# Fitting a nanobody to a nucleotidyltransferase domain

The target is a nucleotidyltransferase domain-containing protein from Lachnospiraceae: MTSDEYFDAVKALLKQYDVKRAVLFGSRAKGTATPHSDFDIAVSGVEDIDGLRDAIYDIPSLFSTDIVDLDRPLSQNLREDIEQYGIQI

The binder starts as this nanobody: QVQLVESGGGLVQAGASLRLSCAASGSGLSSGVYIIGWYRQAPGKQRELVAAIKSRRDIPNYADSVKGRFTISRDRAKNMVYLQMNSLKPEDTAVYYCNFKLMRDSGSEDSWGQGTQVTVSS

A model of the two together, with the target as the first chain:
């Protein structure tokens, strides 16, 4: 599974779980990712965020995604990274 | 913090087998969702993930370059992770690192072993 195929699978799950807002951040948003860098996605408006994490976790791939909840308090560094480099998805 | 110690590396001829072991200890092993796996790094190359187990159902995943030759497994009671490497090729020559990736709400946290050298001669 390529990184593009994996990312497409992640986006399909975001839609399935009715995510209102999703922002790609971290190395893939900054253009500093390596071939096997994680995906970092911040989300808001998700009723079942644990179910979303489980479904993404279960994608049969070496790739993984860190899901951050925008509806909860964020560290200053994380908030600034999302604001400066985040890509709406 | 999770501590990881690799062993089992060595010098072998092409076509041989080796079994790498990773002993894990410390806080965090019994909590949360995590991924534990093996990376390798050859001289002058980037470190690459070759095999991983996702902790919830122990589902293994492999890089295409090692599928059918390498098998990752674990012993939960002993906190051990293994990499069985069969049909070794010179291009498998690298330092092999055990990795523990703890999946947190605020992002993942990696722990690394010191590495064990695998050298495959033609």
């Amino acid at each position: 599974m390529t990184s593009d195929e994996y990312f497409d699978a992640v986006k399909a799950l975001l839609k399935q779980y009715d995510v209102k807002r999703a922002v790609l951040f971290g190395s893939r948003a900054k253009g500093t990712a390596t071939p096997h860098s994680d995906f970092d996605i911040a989300v808001s408006g998700v009723e079942d965020i644990d179910g979303l994490r489980d479904a993404i976790y279960d994608i049969p791939s070496l790739f993984s995604t860190d899901i951050v909840d925008l509806d909860r308090p964020l560290s200053q560094n994380l908030r600034e990274d999302i604001e400066q480099y985040g890509i709406q998805i | 913090q999770v501590q990881l110690v690799e062993s089992g590396g060595g010098l072998v001829q092409a076509g041989a087998s080796l079994r790498l072991s990773c002993a894990a200890s410390g806080s965090g092993l019994s909590s949360g969702v995590y991924i534990i796996g093996w990376y390798r790094q050859a001289p002058g190359k980037q470190r690459e993930l070759v095999a991983a187990i996702k902790s919830r159902r122990d589902i293994p995943n492999y890089a295409d370059s090692v599928k059918g030759r390498f098998t990752i497994s674990r012993d939960r009671a002993k906190n051990m992770v293994y990499l069985q490497m069969n049909s070794l090729k010179p291009e498998d020559t690298a330092v092999y690192y055990c990795n523990f990736k703890l999946m947190r709400d605020s992002g993942s946290e990696d722990s690394w072993g010191q590495g064990t050298q695998v050298t495959v001669s033609s």

The site spans a helical stretch of the target (D50, R53, D54, Y57, D58), the following loop (I59 to S64), a strand (T65 to I67) and a separate loop (T34 to D38). Numbering runs sequentially along each chain, without an antibody scheme, and the nanobody's binding loops are called CDR1, CDR2 and CDR3.

All structures and outcomes here come from computer prediction rather than measurement. Each candidate is compared with the incumbent, the best design so far.

## CDR2 and the target helix

Problem: What does S55->R do in CDR2?

Solution: The candidate is predicted to bind more weakly. Binder S55 hydrogen-bonds to target Y57 through both backbone and side chain. Arginine may be too bulky here, but there is no reliable model of the new complex to check.

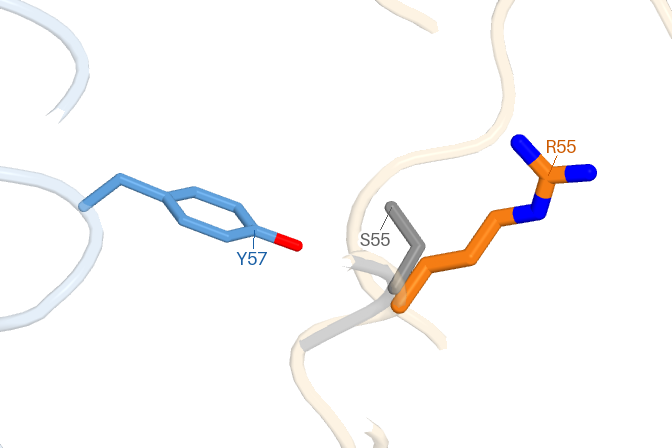
S55->R beside target Y57, with the old side chain gray, the new one orange and the target blue. Dashes in these pictures mark polar contacts in a single prediction; the description keeps to bonds found in a majority of the models.

Problem: How does the neighbouring swap, R56->Y, fare?

Solution: Predicted binding weakens. Binder R56 forms salt bridges with target D54 and D58 and lies against Y57. The candidate cannot be placed with confidence, though tyrosine clearly lacks the charge for those bridges.

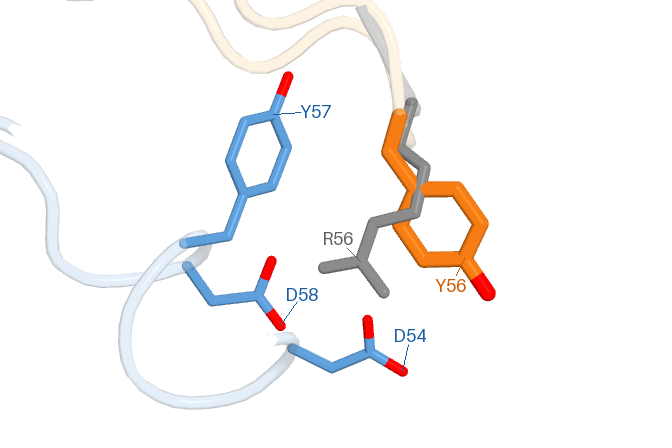
R56->Y with target D54, Y57 and D58.

## Helix, loop and strand

Problem: What happens with A52->W/N61->Q in CDR2, plus M103->H in CDR3?

Solution: This candidate is expected to bind more weakly. Binder N61 rests on target P60, S61 and L62 and hydrogen-bonds to that loop's backbone. Binder A52 only grazes target L62, and M103 the strand. With the new arrangement uncertain, no single swap can be blamed.

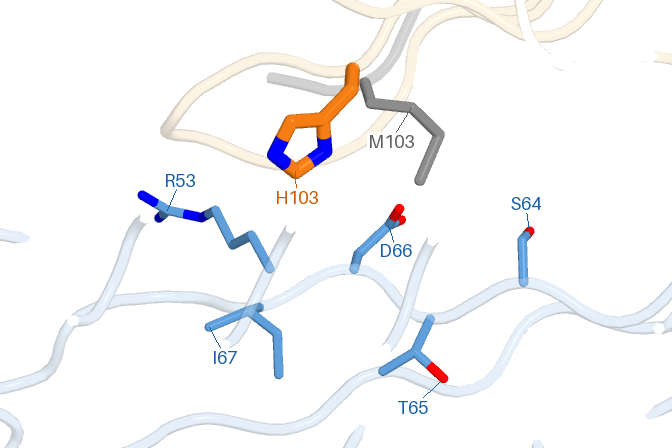
M103->H laid onto the incumbent's pose, near target R53 and S64 to I67.

Problem: Does Y34->Q in CDR1 make a difference?

Solution: Predicted binding is about the same, and the incumbent stays. Glutamine keeps this position's backbone hydrogen bond to target Y57, suggesting that the ring is dispensable. Some contacts vanish elsewhere, including binder D105's salt bridge to target R53, at no evident cost.

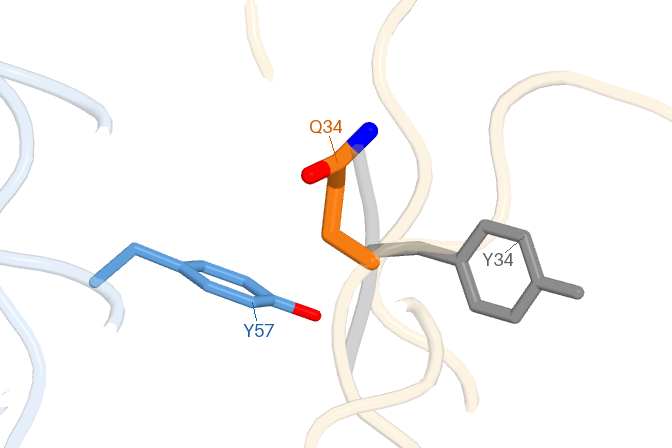
Y34->Q beside target Y57.

Problem: What about reversing a CDR2 charge with R56->E?

Solution: Weaker binding is predicted, without a dependable pose. Glutamate would bring negative charge to where arginine pairs with target D54 and D58, so repulsion is plausible.

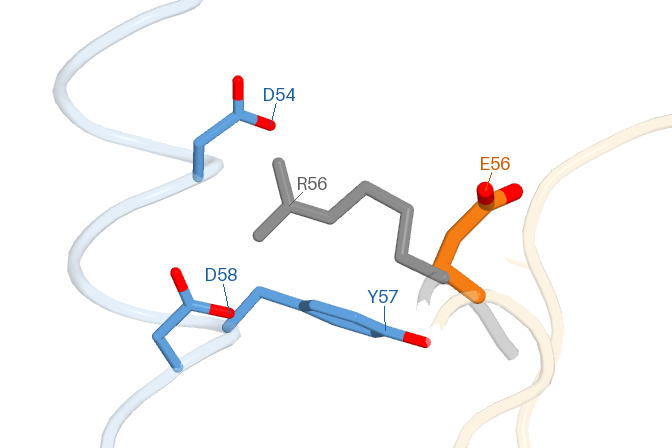
R56->E with target D54, Y57 and D58.

Problem: How does M103->D in CDR3 compare?

Solution: It is predicted to bind more weakly, and its placement is unclear. Binder M103 merely brushes target S64, T65 and D66, which explains little. An acid near target D66 may be unwelcome.

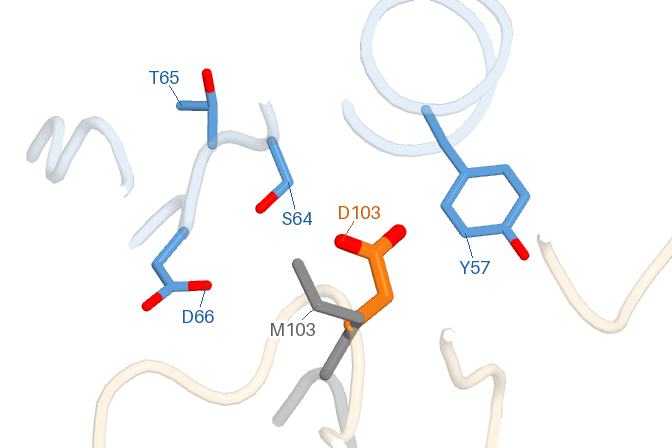
M103->D overlaid on the incumbent's pose, with target Y57, S64, T65 and D66.

Problem: What if R56->G removes that CDR2 side chain?

Solution: The nanobody is expected to bind more weakly, and no trustworthy pose emerges. Tyrosine, glutamate and glycine all fall short, suggesting that arginine's reach and charge suit target D54 and D58.

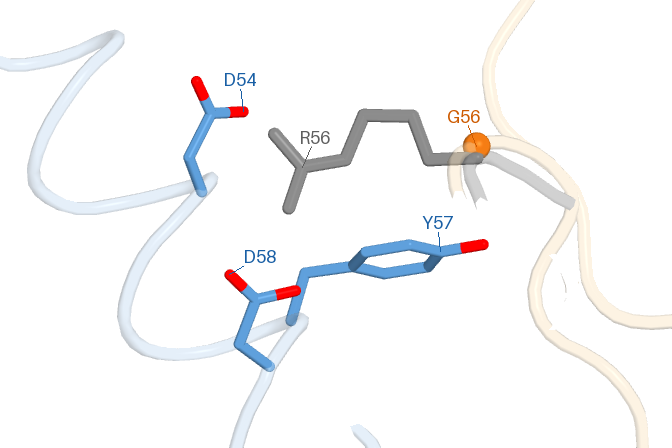
R56->G with target D54, Y57 and D58.

## The charged helix face and adjoining loop

Problem: What comes of R57->K/P60->T in CDR2, plus D105->R in CDR3?

Solution: This candidate is predicted to bind much more tightly and becomes the incumbent, carrying all three swaps forward. Binder D105 pairs with target R53, whereas R105 reaches target D50 for a salt bridge. It also lies against R53, despite their like charges, and hydrogen-bonds to it through its own backbone.

Binder K57 keeps the salt bridge to target D58 and adds packing there, while binder I35 now meets target Y57. Binder position 60 has no steady contact before or after. A better fit along the helix is a plausible cause, but this candidate isolates no single swap.

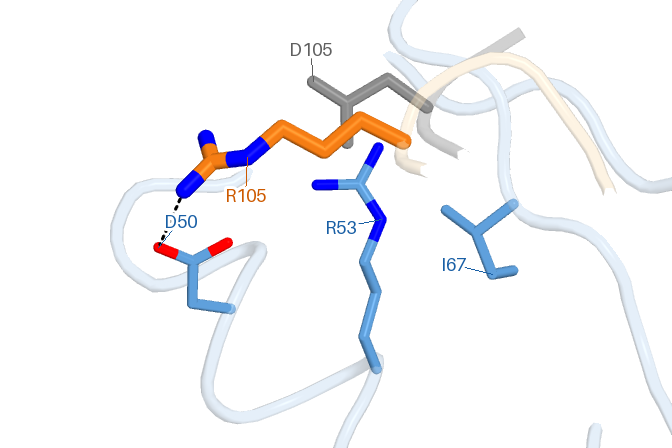
D105->R with target D50, R53 and I67.

Problem: How does CDR2 respond to S55->R/R56->T/N61->S?

Solution: Modelled binding is weaker. Backbone hydrogen bonds to target Y57 survive, but the side-chain bond from binder position 55 goes, as do position 56's salt bridges to target D54 and D58. The new serine still bonds to the target loop but loses touch with target P60. Any of these losses could contribute.

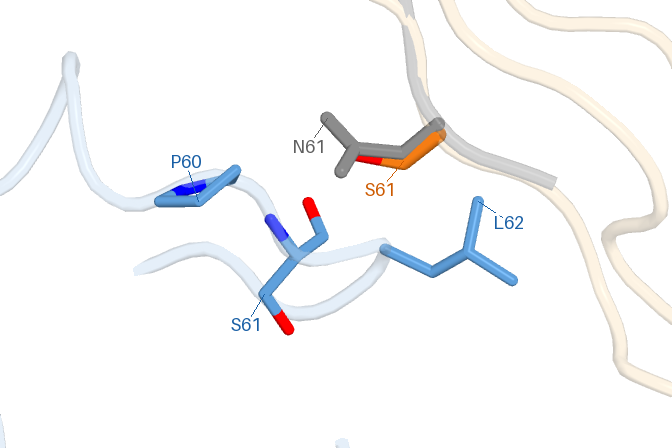
Binder N61->S with target P60, S61 and L62.

Problem: What is the effect of K54->V/N61->I in CDR2, plus G107->S in CDR3?

Solution: The candidate is predicted to bind far more weakly and has no reliable pose. Binder K54 hydrogen-bonds to the backbone of target Y57, I59 and S61, and binder N61 to that of target S61. Valine and isoleucine side chains cannot do this, a likely cost. Binder G107 only skims target D66, but its swap may matter too.

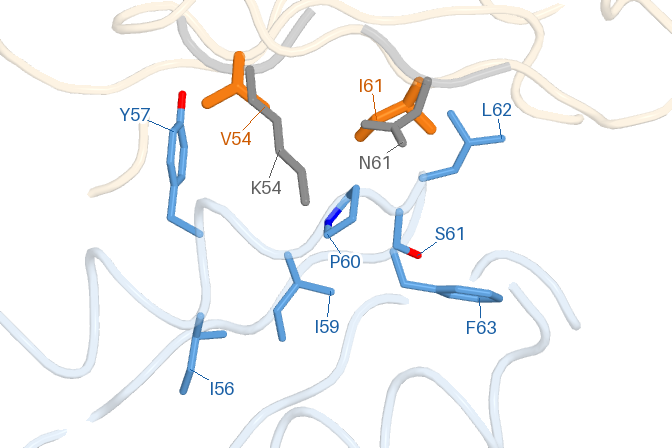
K54->V/N61->I laid onto the incumbent's pose, with target Y57 and I59 to F63.

Problem: Where does R105->K in CDR3 leave the design?

Solution: Predicted binding is essentially unchanged, so R105 stays. Lysine preserves the salt bridge to target D50 and the packing and backbone bond with target R53. Either long, positive side chain seems to serve.

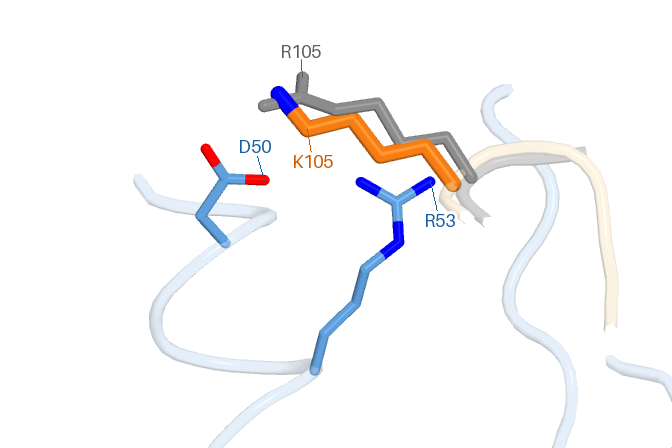
R105->K with target D50 and R53.

## Around target Y57

Problem: What follows from I36->M in CDR1, plus S55->V/K57->R in CDR2?

Solution: Much weaker binding is predicted, with the complex poorly defined. Valine removes the hydroxyl that bonds to target Y57, and arginine restores the starting partner of target D58. Binder I36 has no steady target contact, so its swap might act indirectly. The effects cannot be separated.

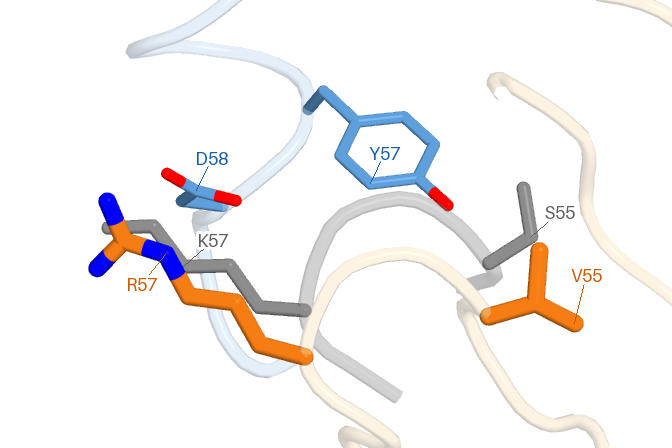
S55->V/K57->R with target Y57 and D58.

Problem: And S55->T in CDR2?

Solution: It is predicted to bind more tightly and becomes the incumbent. Threonine keeps the backbone hydrogen bond to target Y57 but loses serine's side-chain bond, while binder N61 gains a bond to the backbone of target P60. The extra methyl group may subtly reseat CDR2; the contacts at position 55 alone do not explain the gain.

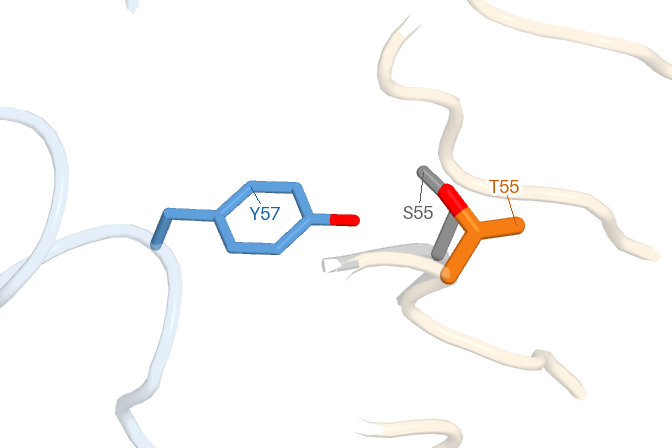
S55->T beside target Y57.

Problem: What does K54->R change in CDR2?

Solution: Expected binding weakens. In the incumbent, lysine bonds to the backbone of target Y57, I59, S61 and F63. Arginine misses I59, binder N61 loses its bond to target P60, and binder K57 its packing against target D58. Lysine's compact tip probably fits this turn better.

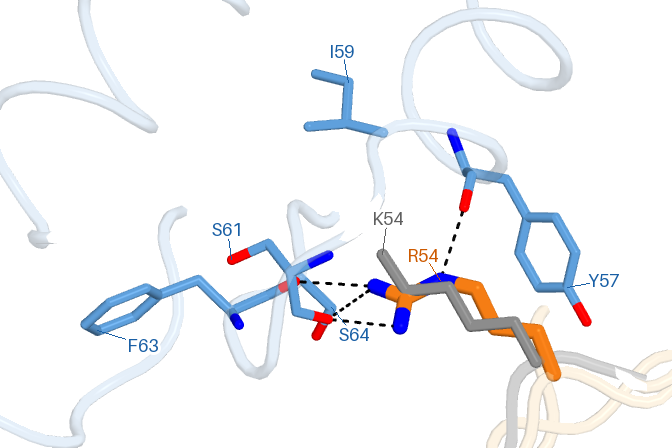
K54->R with target Y57, I59, S61, F63 and S64.

## CDR3 and the target's aspartates

Problem: How does R56->M in CDR2 fare alongside K101->Y/R105->Y in CDR3?

Solution: The candidate is predicted to bind far more weakly, with no convincing placement. The original side chains form salt bridges: R56 to target D54 and D58, K101 to target D38, and R105 to target D50. Losing these charges together is the likely cause.

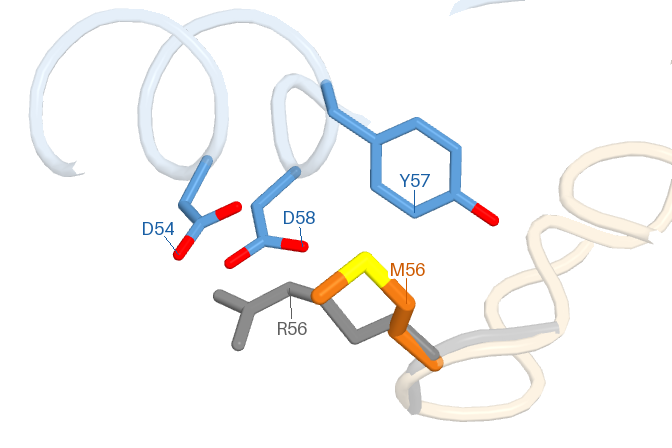
R56->M overlaid on the incumbent's pose, with target D54, Y57 and D58.

Problem: What does R105->I do alone in CDR3?

Solution: Predicted binding is weaker. Isoleucine retains the packing and backbone bond with target R53 but cannot pair with target D50, and binder R56 also loses its bridge to target D54. Since lysine is tolerated, positive charge appears to matter here.

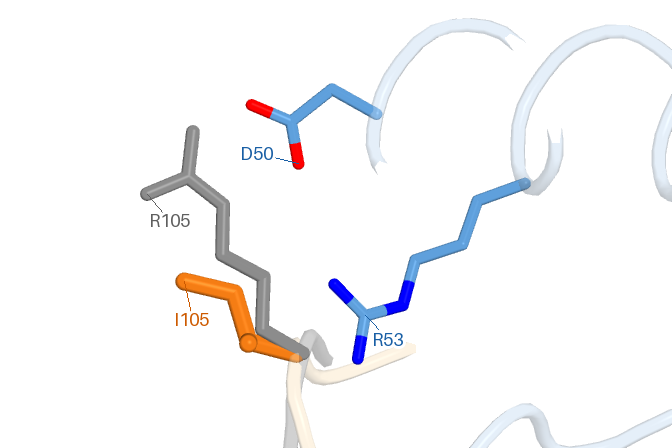
R105->I with target D50 and R53.

## What this target wants

The best design overall carries S55->T/R57->K/P60->T/D105->R: QVQLVESGGGLVQAGASLRLSCAASGSGLSSGVYIIGWYRQAPGKQRELVAAIKTRKDITNYADSVKGRFTISRDRAKNMVYLQMNSLKPEDTAVYYCNFKLMRRSGSEDSWGQGTQVTVSS

It is predicted to bind much more tightly than the start, with moderate confidence in the modelled interface.

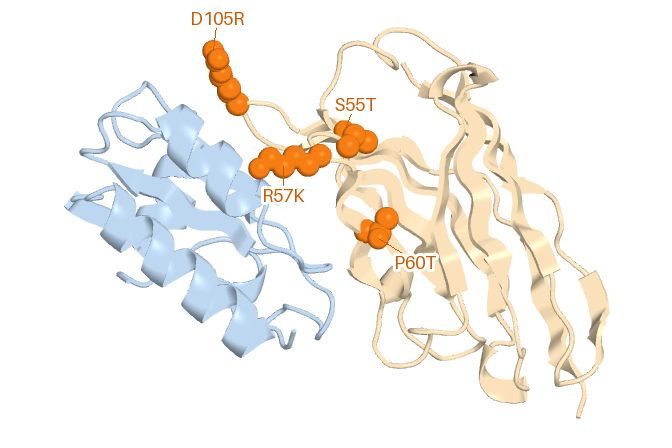
The final complex, with the target pale blue, the binder pale orange and side chains changed from the start as orange spheres.

The predictions favor positive side chains facing the target's acidic helix: arginine at binder position 56 for target D54 and D58, and arginine or lysine at 105 for target D50. Binder K57 and K101 also pair with aspartates, though neither is tested alone.

Target Y57 is the hub, held by packing and backbone hydrogen bonds from CDR1 and CDR2. Beside it, the models prefer threonine to serine at binder position 55, and lysine to arginine at 54, which grips the target loop's backbone together with binder N61. Binder position 34 accepts either tyrosine or glutamine.

The predictions disfavor removing the positive charge at binder positions 56 or 105, placing arginine at 54 or 55, and putting aspartate at 103. Hydrophobic replacements at 54, 55 and 61 also look risky, though that evidence comes only from combined swaps.